User: The target is a MATH domain-containing protein from Mesangiospermae.

Target sequence: MSDSKVETISRLAQWRIDNFGPCTYRRSESFKVGLWNWHLSIEKNRYLYVRLFPEPGRVLKDQFPIAKFVVRVSNVGVNRRNYVSPVHERLLRTNEDFVWPVESNFQGRFIIDVEFLDLKLCPLNVSTYRESHVSVPFNAVGFTV

Starting antibody Fv, numbered sequentially along each chain: VH: DVQLQESGPSLVKPSQTLSLTCSVTGDSITSDDWSWIRKFPGNRLEYMGYVKKDGDTYYNPSLKSRISITRDTSKNQYYLDLNSVTTEDTATYYCANDSLVYWGQGTLVTVSA VL: DIVLTQSPATLSVTPGNSVSLSCRASQSISIALHWYQQKSHESPRLLIKFATQSVSGIPSRFSGSGSGTDFTLSINSVETEDFGMYFCQQPKVDPLTFGGGTKLEIK

A model of the two together, with the target as the first chain:
């Protein structure tokens, strides 16, 4: 499997990285969850920075997602390490709206999982997150745990 | 717990080499990257460079031709050499780990004739 | 080099009051901004990492906010032990750089 592709099953997106080390940056191919196409990216600059964002240039202002999600980075092999983010809930417009620094050195083969817990549409005034948003069901029969 | 301690001379003459040692306890120096930072009179901090766990180095371009950072894994120590010092190199010198969480206590080095 | 500009240079406060310290980066550094405290004759102490993240062992009255180029350290109900120097530091782009510092002193 290409290390630029993300597999999705319902609310779970998994990105397998096979050979991270020569480059300090990698962006996944787009993947669809809910109404949006998404990317993950990783950047190694002292820390591994993980970003989740809607595909640039494909989202109008009144269609930005408010996403609730958890991100996990784990290695592959006998000495498994898992780094799990808190639950995040935020308006995602650009690749700078969610940046998660993993304070461990991941090289070579590892896995990035995103579990989407809820998705909402941002209202016309998109400057900040608002609790009054209505949840948007996932494509795969809605959002259940 | 990881502890760091700087040692070396407190007085160095201009044009000489400033040489400092950082002794690390509580972890192996091969398990992290290790840094040198200095604080000038007037509270300006400058990041000097680091040595990586694989032995490769990075030096601040402002010091590139004068700085050397080395290590001795058998002694669990790493070192700073700063060549051709001037009075402008008078500062408190700190060793620290890569994430700058663990710092030594600092050692004041004065450069004067 | 990324320049970090801290303001104000000196901040005088009566214990019990709250304060905010500013750090501004010359270009975006995303969330990559740490805050340090340094008291006289001590080494720097990490207070806040990645702009907003708490650090184990640091009192909850310390909090951080901001991203991109503008960052704030907030200290709610300043205690006498909080007086000293505060530095912001960016860990994103080599060479790593520090702000010029804010001195927090008793009014």
């Amino acid at each position: 499997m290409s290390d630029s592709k993300v597999e999705t099953i319902s609310r779970l997106a998994q990105w397998r990285i096979d050979n991270f080390g020569p480059c300090t940056y990698r962006r996944s191919e787009s993947f669809k969850v809910g109404l949006w196409n998404w990317h993950l990216s990783i950047e190694k600059n002292r820390y591994l920075y993980v970003r989740l964002f809607p595909e640039p240039g494909r989202v109008l202002k009144d269609q930005f997602p408010i996403a609730k999600f958890v991100v996990r980075v784990s290695n592959v092999g006998v000495n498994r390490r898992n780094y799990v983010s808190p639950v995040h809930e935020r308006l995602l417009r650009t690749n700078e709206d969610f940046v998660w620094p993993v304070e461990s050195n991941f090289q070579g083969r590892f896995i990035i999982d995103v579990e989407f817990l809820d998705l909402k549409l941002c209202p016309l005034n998109v400057s900040t997150y608002r609790e009054s948003h209505v949840s948007v069901p996932f494509n795969a029969v809605g959002f259940t745990v | 717990d990881v502890q760091l301690q700087e040692s070396g001379p407190s007085l160095v003459k201009p044009s000489q080499t400033l040489s400092l040692t950082c002794s690390v306890t509580g972890d192996s120096i091969t398990s992290d990257d290790w840094s040198w930072i200095r604080k000038f009179p007037g509270n300006r901090l400058e990041y000097m460079g680091y040595v990586k766990k694989d032995g490769d180095t990075y030096y601040n371009p402002s010091l590139k031709s004068r700085i050397s950072i080395t290590r001795d894994t058998s002694k669990n120590q790493y070192y700073l050499d700063l060549n051709s010092v001037t009075t402008e190199d008078t500062a408190t010198y700190y060793c620290a780990n890569d994430s700058l969480v663990y710092w030594g206590q600092g050692t004041l080095v004065t450069v004067s004739a | 080099d990324i320049v970090l500009t801290q303001s104000p240079a000196t901040l005088s406060v009566t214990p019990g009051n709250s304060v905010s310290l500013s750090c501004r980066a010359s270009q975006s550094i995303s969330i990559a901004l740490h805050w340090y405290q340094q008291k006289s004759h001590e080494s720097p102490r990490l207070l806040i990492k990645f702009a907003t993240q708490s650090v184990s062992g640091i009192p909850s009255r310390f909090s951080g906010s901001g991203s991109g180029t503008d960052f704030t350290l907030s200290i709610n109900s300043v205690e006498t032990e909080d007086f000293g120097m505060y530095f912001c530091q960016q860990p994103k782009v080599d060479p790593l750089t520090f702000g010029g510092g804010t001195k927090l002193e008793i009014k």

Expert: All structures and outcomes here are predicted rather than measured, so real binding may differ.

User: Is the binder improved by threonine in place of light Ile31?

Expert: It appears not; predicted binding worsens greatly. Light Ile31, in CDR-L1, rests against target Val99 and Pro101, and with threonine the binder cannot be placed reliably. A smaller side chain bearing a hydroxyl probably suits this nonpolar patch poorly.

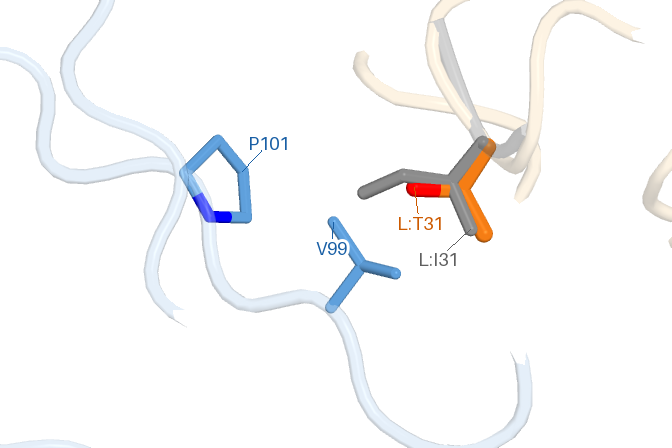
Threonine (orange) in place of light Ile31 (gray) is overlaid on the earlier pose, with target Val99 and Pro101 in blue. The close-ups each come from a single predicted structure, whose polar contacts are dashed; the text goes by what most predictions agree on, which may be fewer bonds.

User: What's the effect of isoleucine in place of light Phe50?

Expert: Negative, and strongly so in the prediction. This CDR-L2 ring lies against target Tyr47, Tyr49, Pro101 and Glu103, while the variant has no dependable pose. Branched isoleucine may be unable to replace such a broad, flat surface.

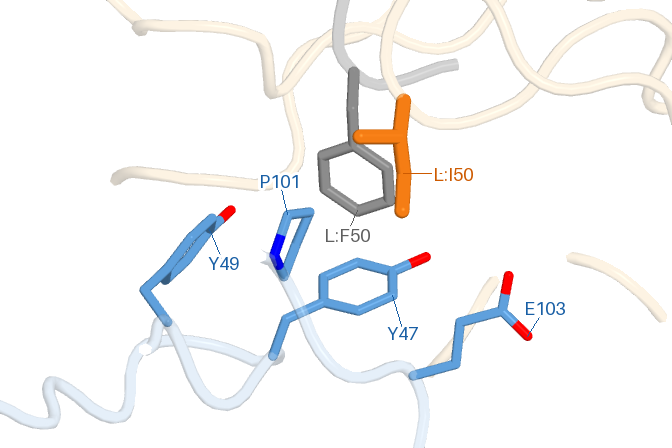
Isoleucine in place of light Phe50 is shown with target Tyr47, Tyr49, Pro101 and Glu103.

User: Are glutamine in place of heavy Tyr50 and histidine in place of light Ser30 likely to make the binder stickier?

Expert: No, it is predicted to be less sticky. Heavy Tyr50, in CDR-H2, leans on target Arg46, and light Ser30, in CDR-L1, hydrogen-bonds to target Glu96. The variant's placement is too uncertain to read new contacts, and neither edit can be blamed alone.

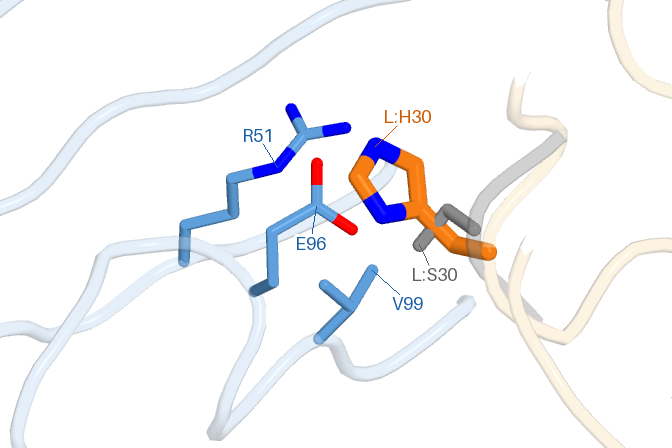
Histidine in place of light Ser30 is shown with target Arg51, Glu96 and Val99.

User: Could lysine in place of heavy Ser99 boost binding?

Expert: Yes, it is expected to, and this becomes the running best. The CDR-H3 serine only grazes target Tyr47. Lysine lies against that residue and hydrogen-bonds to the backbone of target Glu103. Its length probably helps, offering hydrocarbon to the ring while the amine reaches a polar partner.

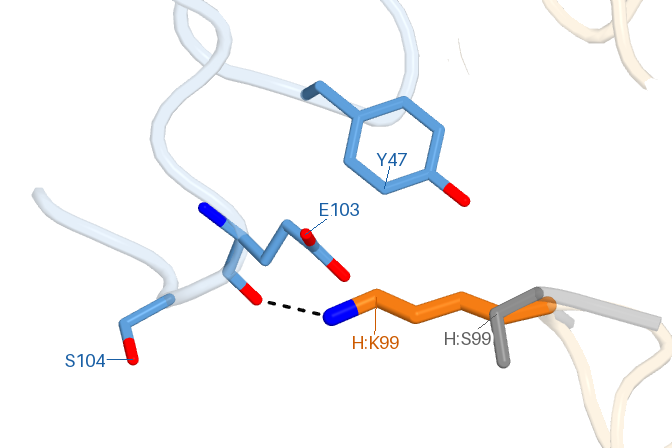
Lysine in place of heavy Ser99 is shown with target Tyr47, Glu103 and Ser104.

User: Would I regret ordering aspartate in place of light Ser30 with leucine in place of light Lys92?

Expert: Probably; modelled binding gets worse. Light Lys92, in CDR-L3, forms a salt bridge with target Glu43 and a backbone hydrogen bond to target Asn45, though it sits near the target's positive Arg51. Leucine instead touches target Tyr49 and Val99. Light Asp30 trades serine's bond to target Glu96 for a salt bridge with target Arg90, and also meets target Val99, hydrogen-bonding to its backbone.

The pose shifts, too. Light Pro91 gains a backbone hydrogen bond to target Tyr49, but light Phe50 leaves that residue and light Ile31 leaves target Val99. The new contacts apparently do not repay those lost.

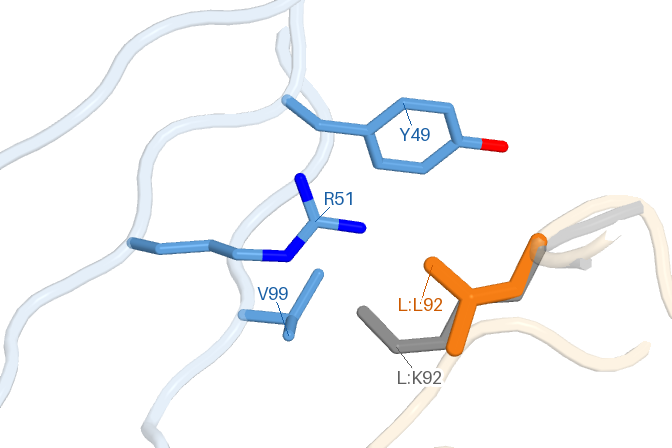
Leucine in place of light Lys92 is shown with target Tyr49, Arg51 and Val99, with the old binder overlaid on the new pose.

User: Is the binder improved by valine in place of light Ile31 and arginine in place of light Ala32?

Expert: It appears so; predicted binding improves, and both edits join heavy Lys99 in the running best. Where the CDR-L1 alanine hardly reaches target Tyr49, arginine settles against it and forms a salt bridge with target Glu96, despite target Arg51 nearby. Valine only brushes target Val99 and Pro101. Light Ser30 switches from target Glu96 to Val99, while heavy Lys99 and light Phe50 lose their contacts with target Glu103. Arginine plausibly outweighs these losses, though the trial does not separate the edits.

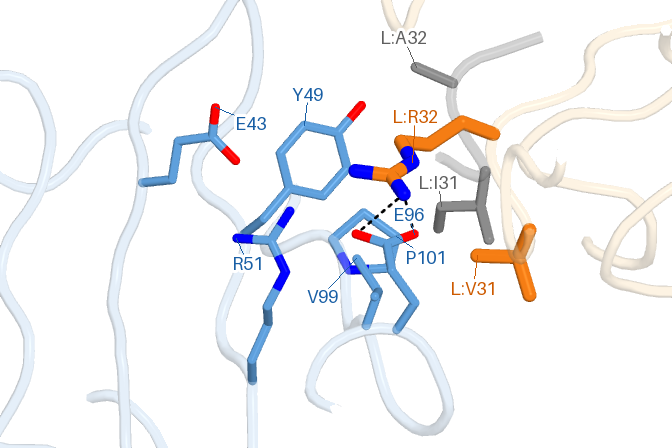
Arginine in place of light Ala32 and valine in place of light Ile31 are shown with target Tyr49, Arg51, Glu96, Val99 and Pro101.

User: What's the effect of asparagine in place of heavy Lys99 with glutamate in place of light Val31?

Expert: Negative, by a large computed margin. Heavy Lys99 lies against target Tyr47, and light Val31 borders target Val99 and Pro101; after the edits, no trustworthy pose emerges. Shortening the lysine could cost contact, and a charge beside that nonpolar patch could be costly too.

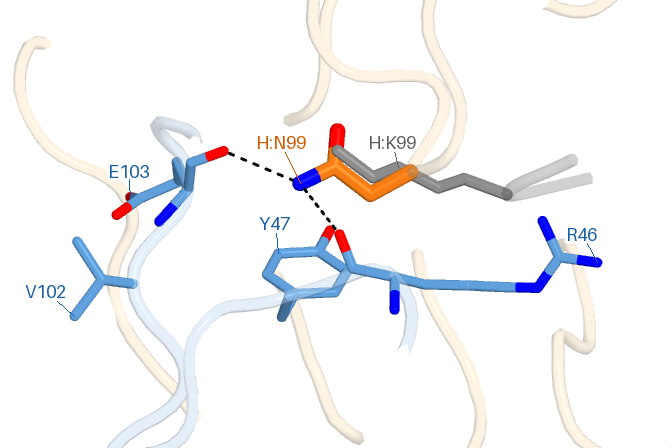
Asparagine in place of heavy Lys99 is shown with target Arg46, Tyr47, Val102 and Glu103.

User: Are asparagine in place of light Ser30 and serine in place of light Phe50 likely to make it stickier?

Expert: No, it is predicted to be far less sticky. Light Ser30 touches target Val99, and light Phe50 covers target Tyr47, Tyr49 and Pro101. The variant cannot be positioned with confidence. Losing the ring is a likely cause, since isoleucine there also fares badly, but asparagine may contribute.

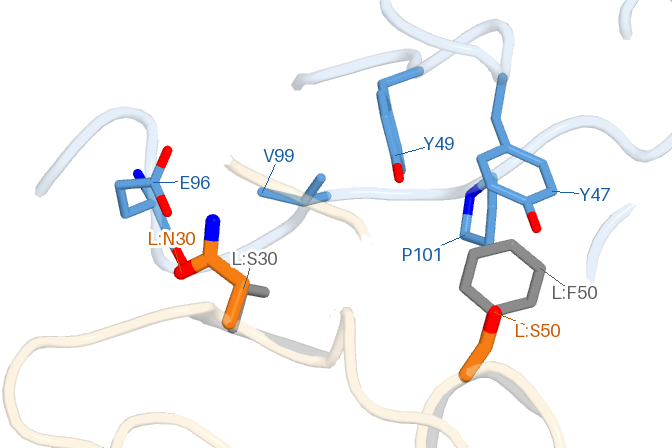
Serine in place of light Phe50 and asparagine in place of light Ser30 are overlaid on the earlier pose, with target Tyr47, Tyr49, Glu96, Val99 and Pro101.

User: Could valine in place of light Ser30 and isoleucine in place of light Arg32 boost binding?

Expert: No, they are expected to reduce it sharply. Valine keeps the contact with target Val99, and isoleucine the one with target Tyr49, but the salt bridge to target Glu96 disappears. Heavy Tyr47 and heavy Tyr50 let go of target Arg46, and light Phe50 loses target Tyr49. These losses seem to outweigh closer contact of light Lys49 and light Phe50 with target Glu103.

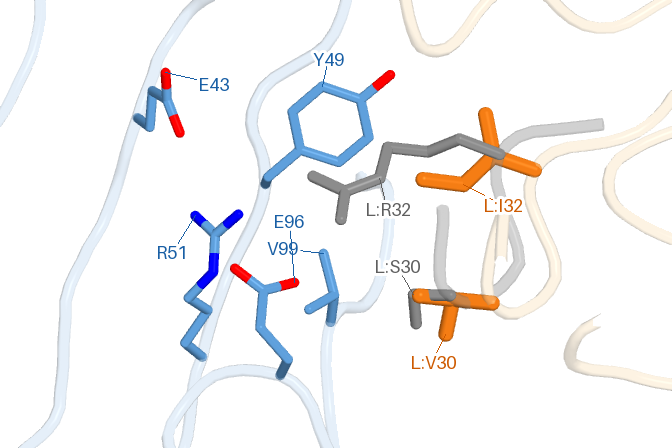
Isoleucine in place of light Arg32 and valine in place of light Ser30 are shown with target Tyr49, Arg51, Glu96 and Val99.

User: Would I regret ordering aspartate in place of light Arg32?

Expert: Probably; predicted binding gets worse. Aspartate still touches target Tyr49 and adds a hydrogen bond to it, but gives up the salt bridge with target Glu96. The same heavy tyrosines release target Arg46, and light Ser30 leaves target Val99, although contact grows around target Pro101 and Glu103. This suggests that reaching target Glu96 matters more than escaping repulsion from target Arg51.

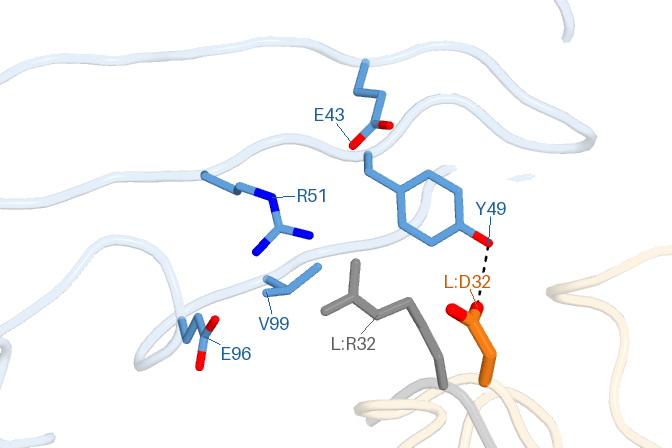
Aspartate in place of light Arg32 is shown with target Glu43, Tyr49, Arg51, Glu96 and Val99.

User: Is the binder improved by glutamate in place of heavy Asp33?

Expert: It appears not; computed binding worsens. Neither residue at this CDR-H1 position holds a lasting contact with the target, and elsewhere light Lys49 simply fits closer to target Glu103. The contacts do not explain the decline.

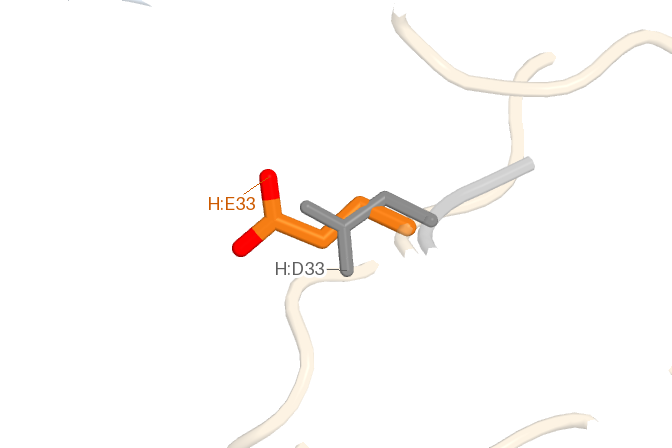
Glutamate in place of heavy Asp33 is shown with no target residue near enough to draw.

User: What's the effect of threonine in place of heavy Lys99 with phenylalanine in place of light Val31?

Expert: Negative, according to the prediction. Threonine retains contact with target Tyr47, phenylalanine spreads over target Tyr49, Val99 and Pro101, and light Lys49 settles against target Glu103. However, light Ser30 loses target Val99, and light Arg32 loses its salt bridge with target Glu96. The bulky ring may crowd its neighbours, though threonine could share responsibility.

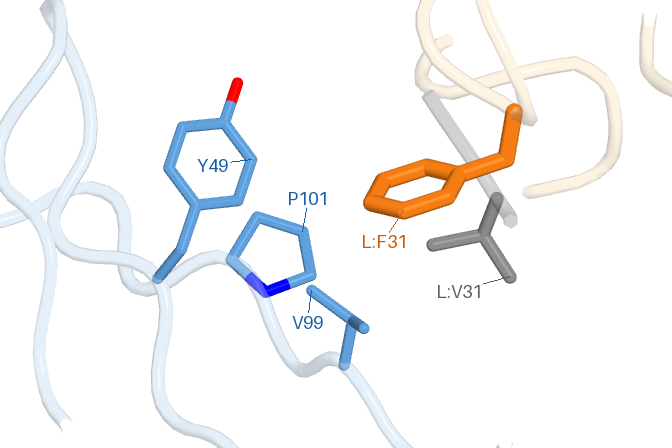
Phenylalanine in place of light Val31 is shown with target Tyr49, Val99 and Pro101.

User: Is tyrosine in place of light Asp94 likely to make the binder stickier?

Expert: No, it is modelled as much less sticky. This CDR-L3 aspartate forms a salt bridge with target Arg46, and with tyrosine the binder finds no convincing placement. A large neutral ring probably cannot stand in for that charge pairing.

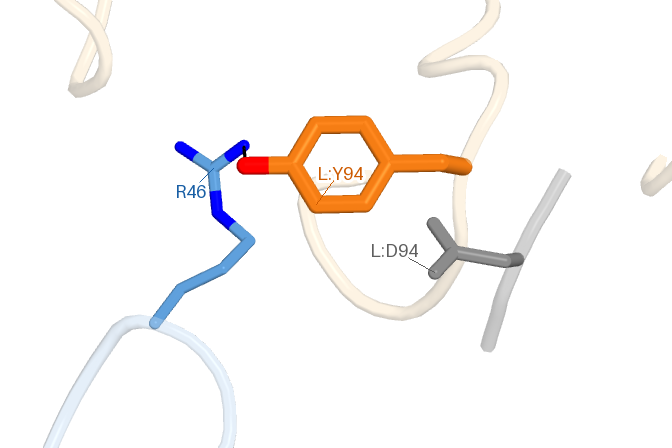
Tyrosine in place of light Asp94 is shown with target Arg46.

User: Could arginine in place of light Gln53 boost binding?

Expert: Yes, predicted binding rises, and the edit enters the running best. The CDR-L2 glutamine only skims target Pro101 and Glu103. Arginine rests on that proline, hydrogen-bonds to its backbone and forms a salt bridge with the glutamate. Light Val31 also closes on target Pro101, as do light Lys49 and light Phe50 on target Glu103. A long, positive side chain seems well matched to this acidic spot.

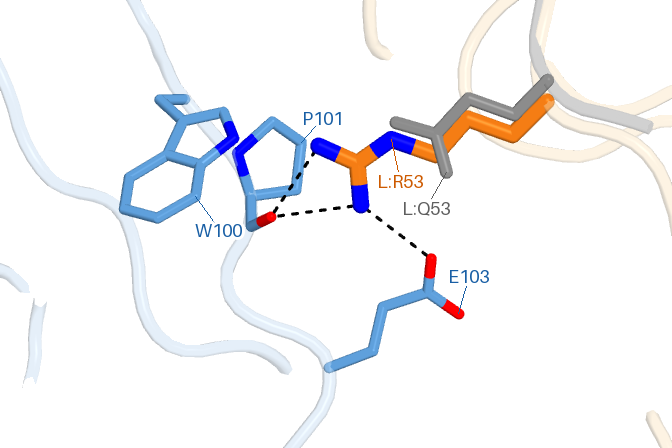
Arginine in place of light Gln53 is shown with target Trp100, Pro101 and Glu103.

User: Which design is best overall?

Expert: The one combining heavy Lys99 with light Val31, Arg32 and Arg53. It is predicted to bind far better than the start, with a confidently modelled interface.

Final sequence: VH: DVQLQESGPSLVKPSQTLSLTCSVTGDSITSDDWSWIRKFPGNRLEYMGYVKKDGDTYYNPSLKSRISITRDTSKNQYYLDLNSVTTEDTATYYCANDKLVYWGQGTLVTVSA VL: DIVLTQSPATLSVTPGNSVSLSCRASQSISVRLHWYQQKSHESPRLLIKFATRSVSGIPSRFSGSGSGTDFTLSINSVETEDFGMYFCQQPKVDPLTFGGGTKLEIK

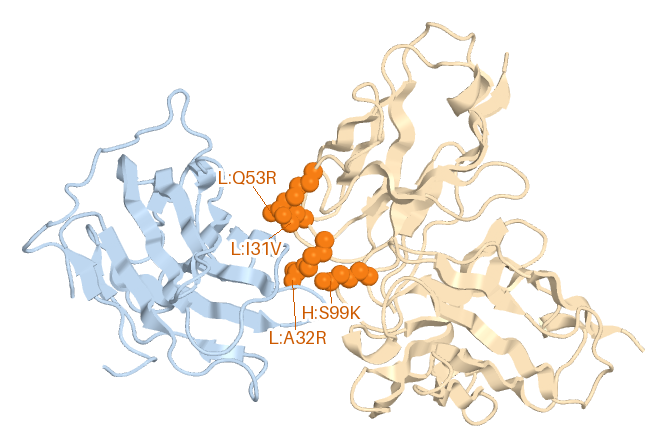
The final complex shows the target in pale blue, the binder in pale orange and the changed side chains as orange spheres.

User: What does this target want from a binder?

Expert: The predictions favor surrounding target Arg46 with the acids heavy Asp98 and light Asp94, supported by heavy Tyr47, heavy Tyr50 and light Leu96. They favor aromatic light Phe50 against target Tyr47, Tyr49 and Pro101, and a modest nonpolar residue at light position 31. Long, positive side chains suit the surroundings: light Arg32 pairs with target Glu96, light Arg53 and Lys49 pair with target Glu103, and heavy Lys99 lies along target Tyr47. Hydrogen bonds also link light His34 to target Tyr47 and the light Lys92 backbone to target Asn45.

The predictions discourage removing the light Phe50 ring or the charges of light Asp94 and Arg32, lengthening heavy Asp33, and making light position 31 polar or, less certainly, bulky. Added contact is not expected to help when it costs established salt bridges.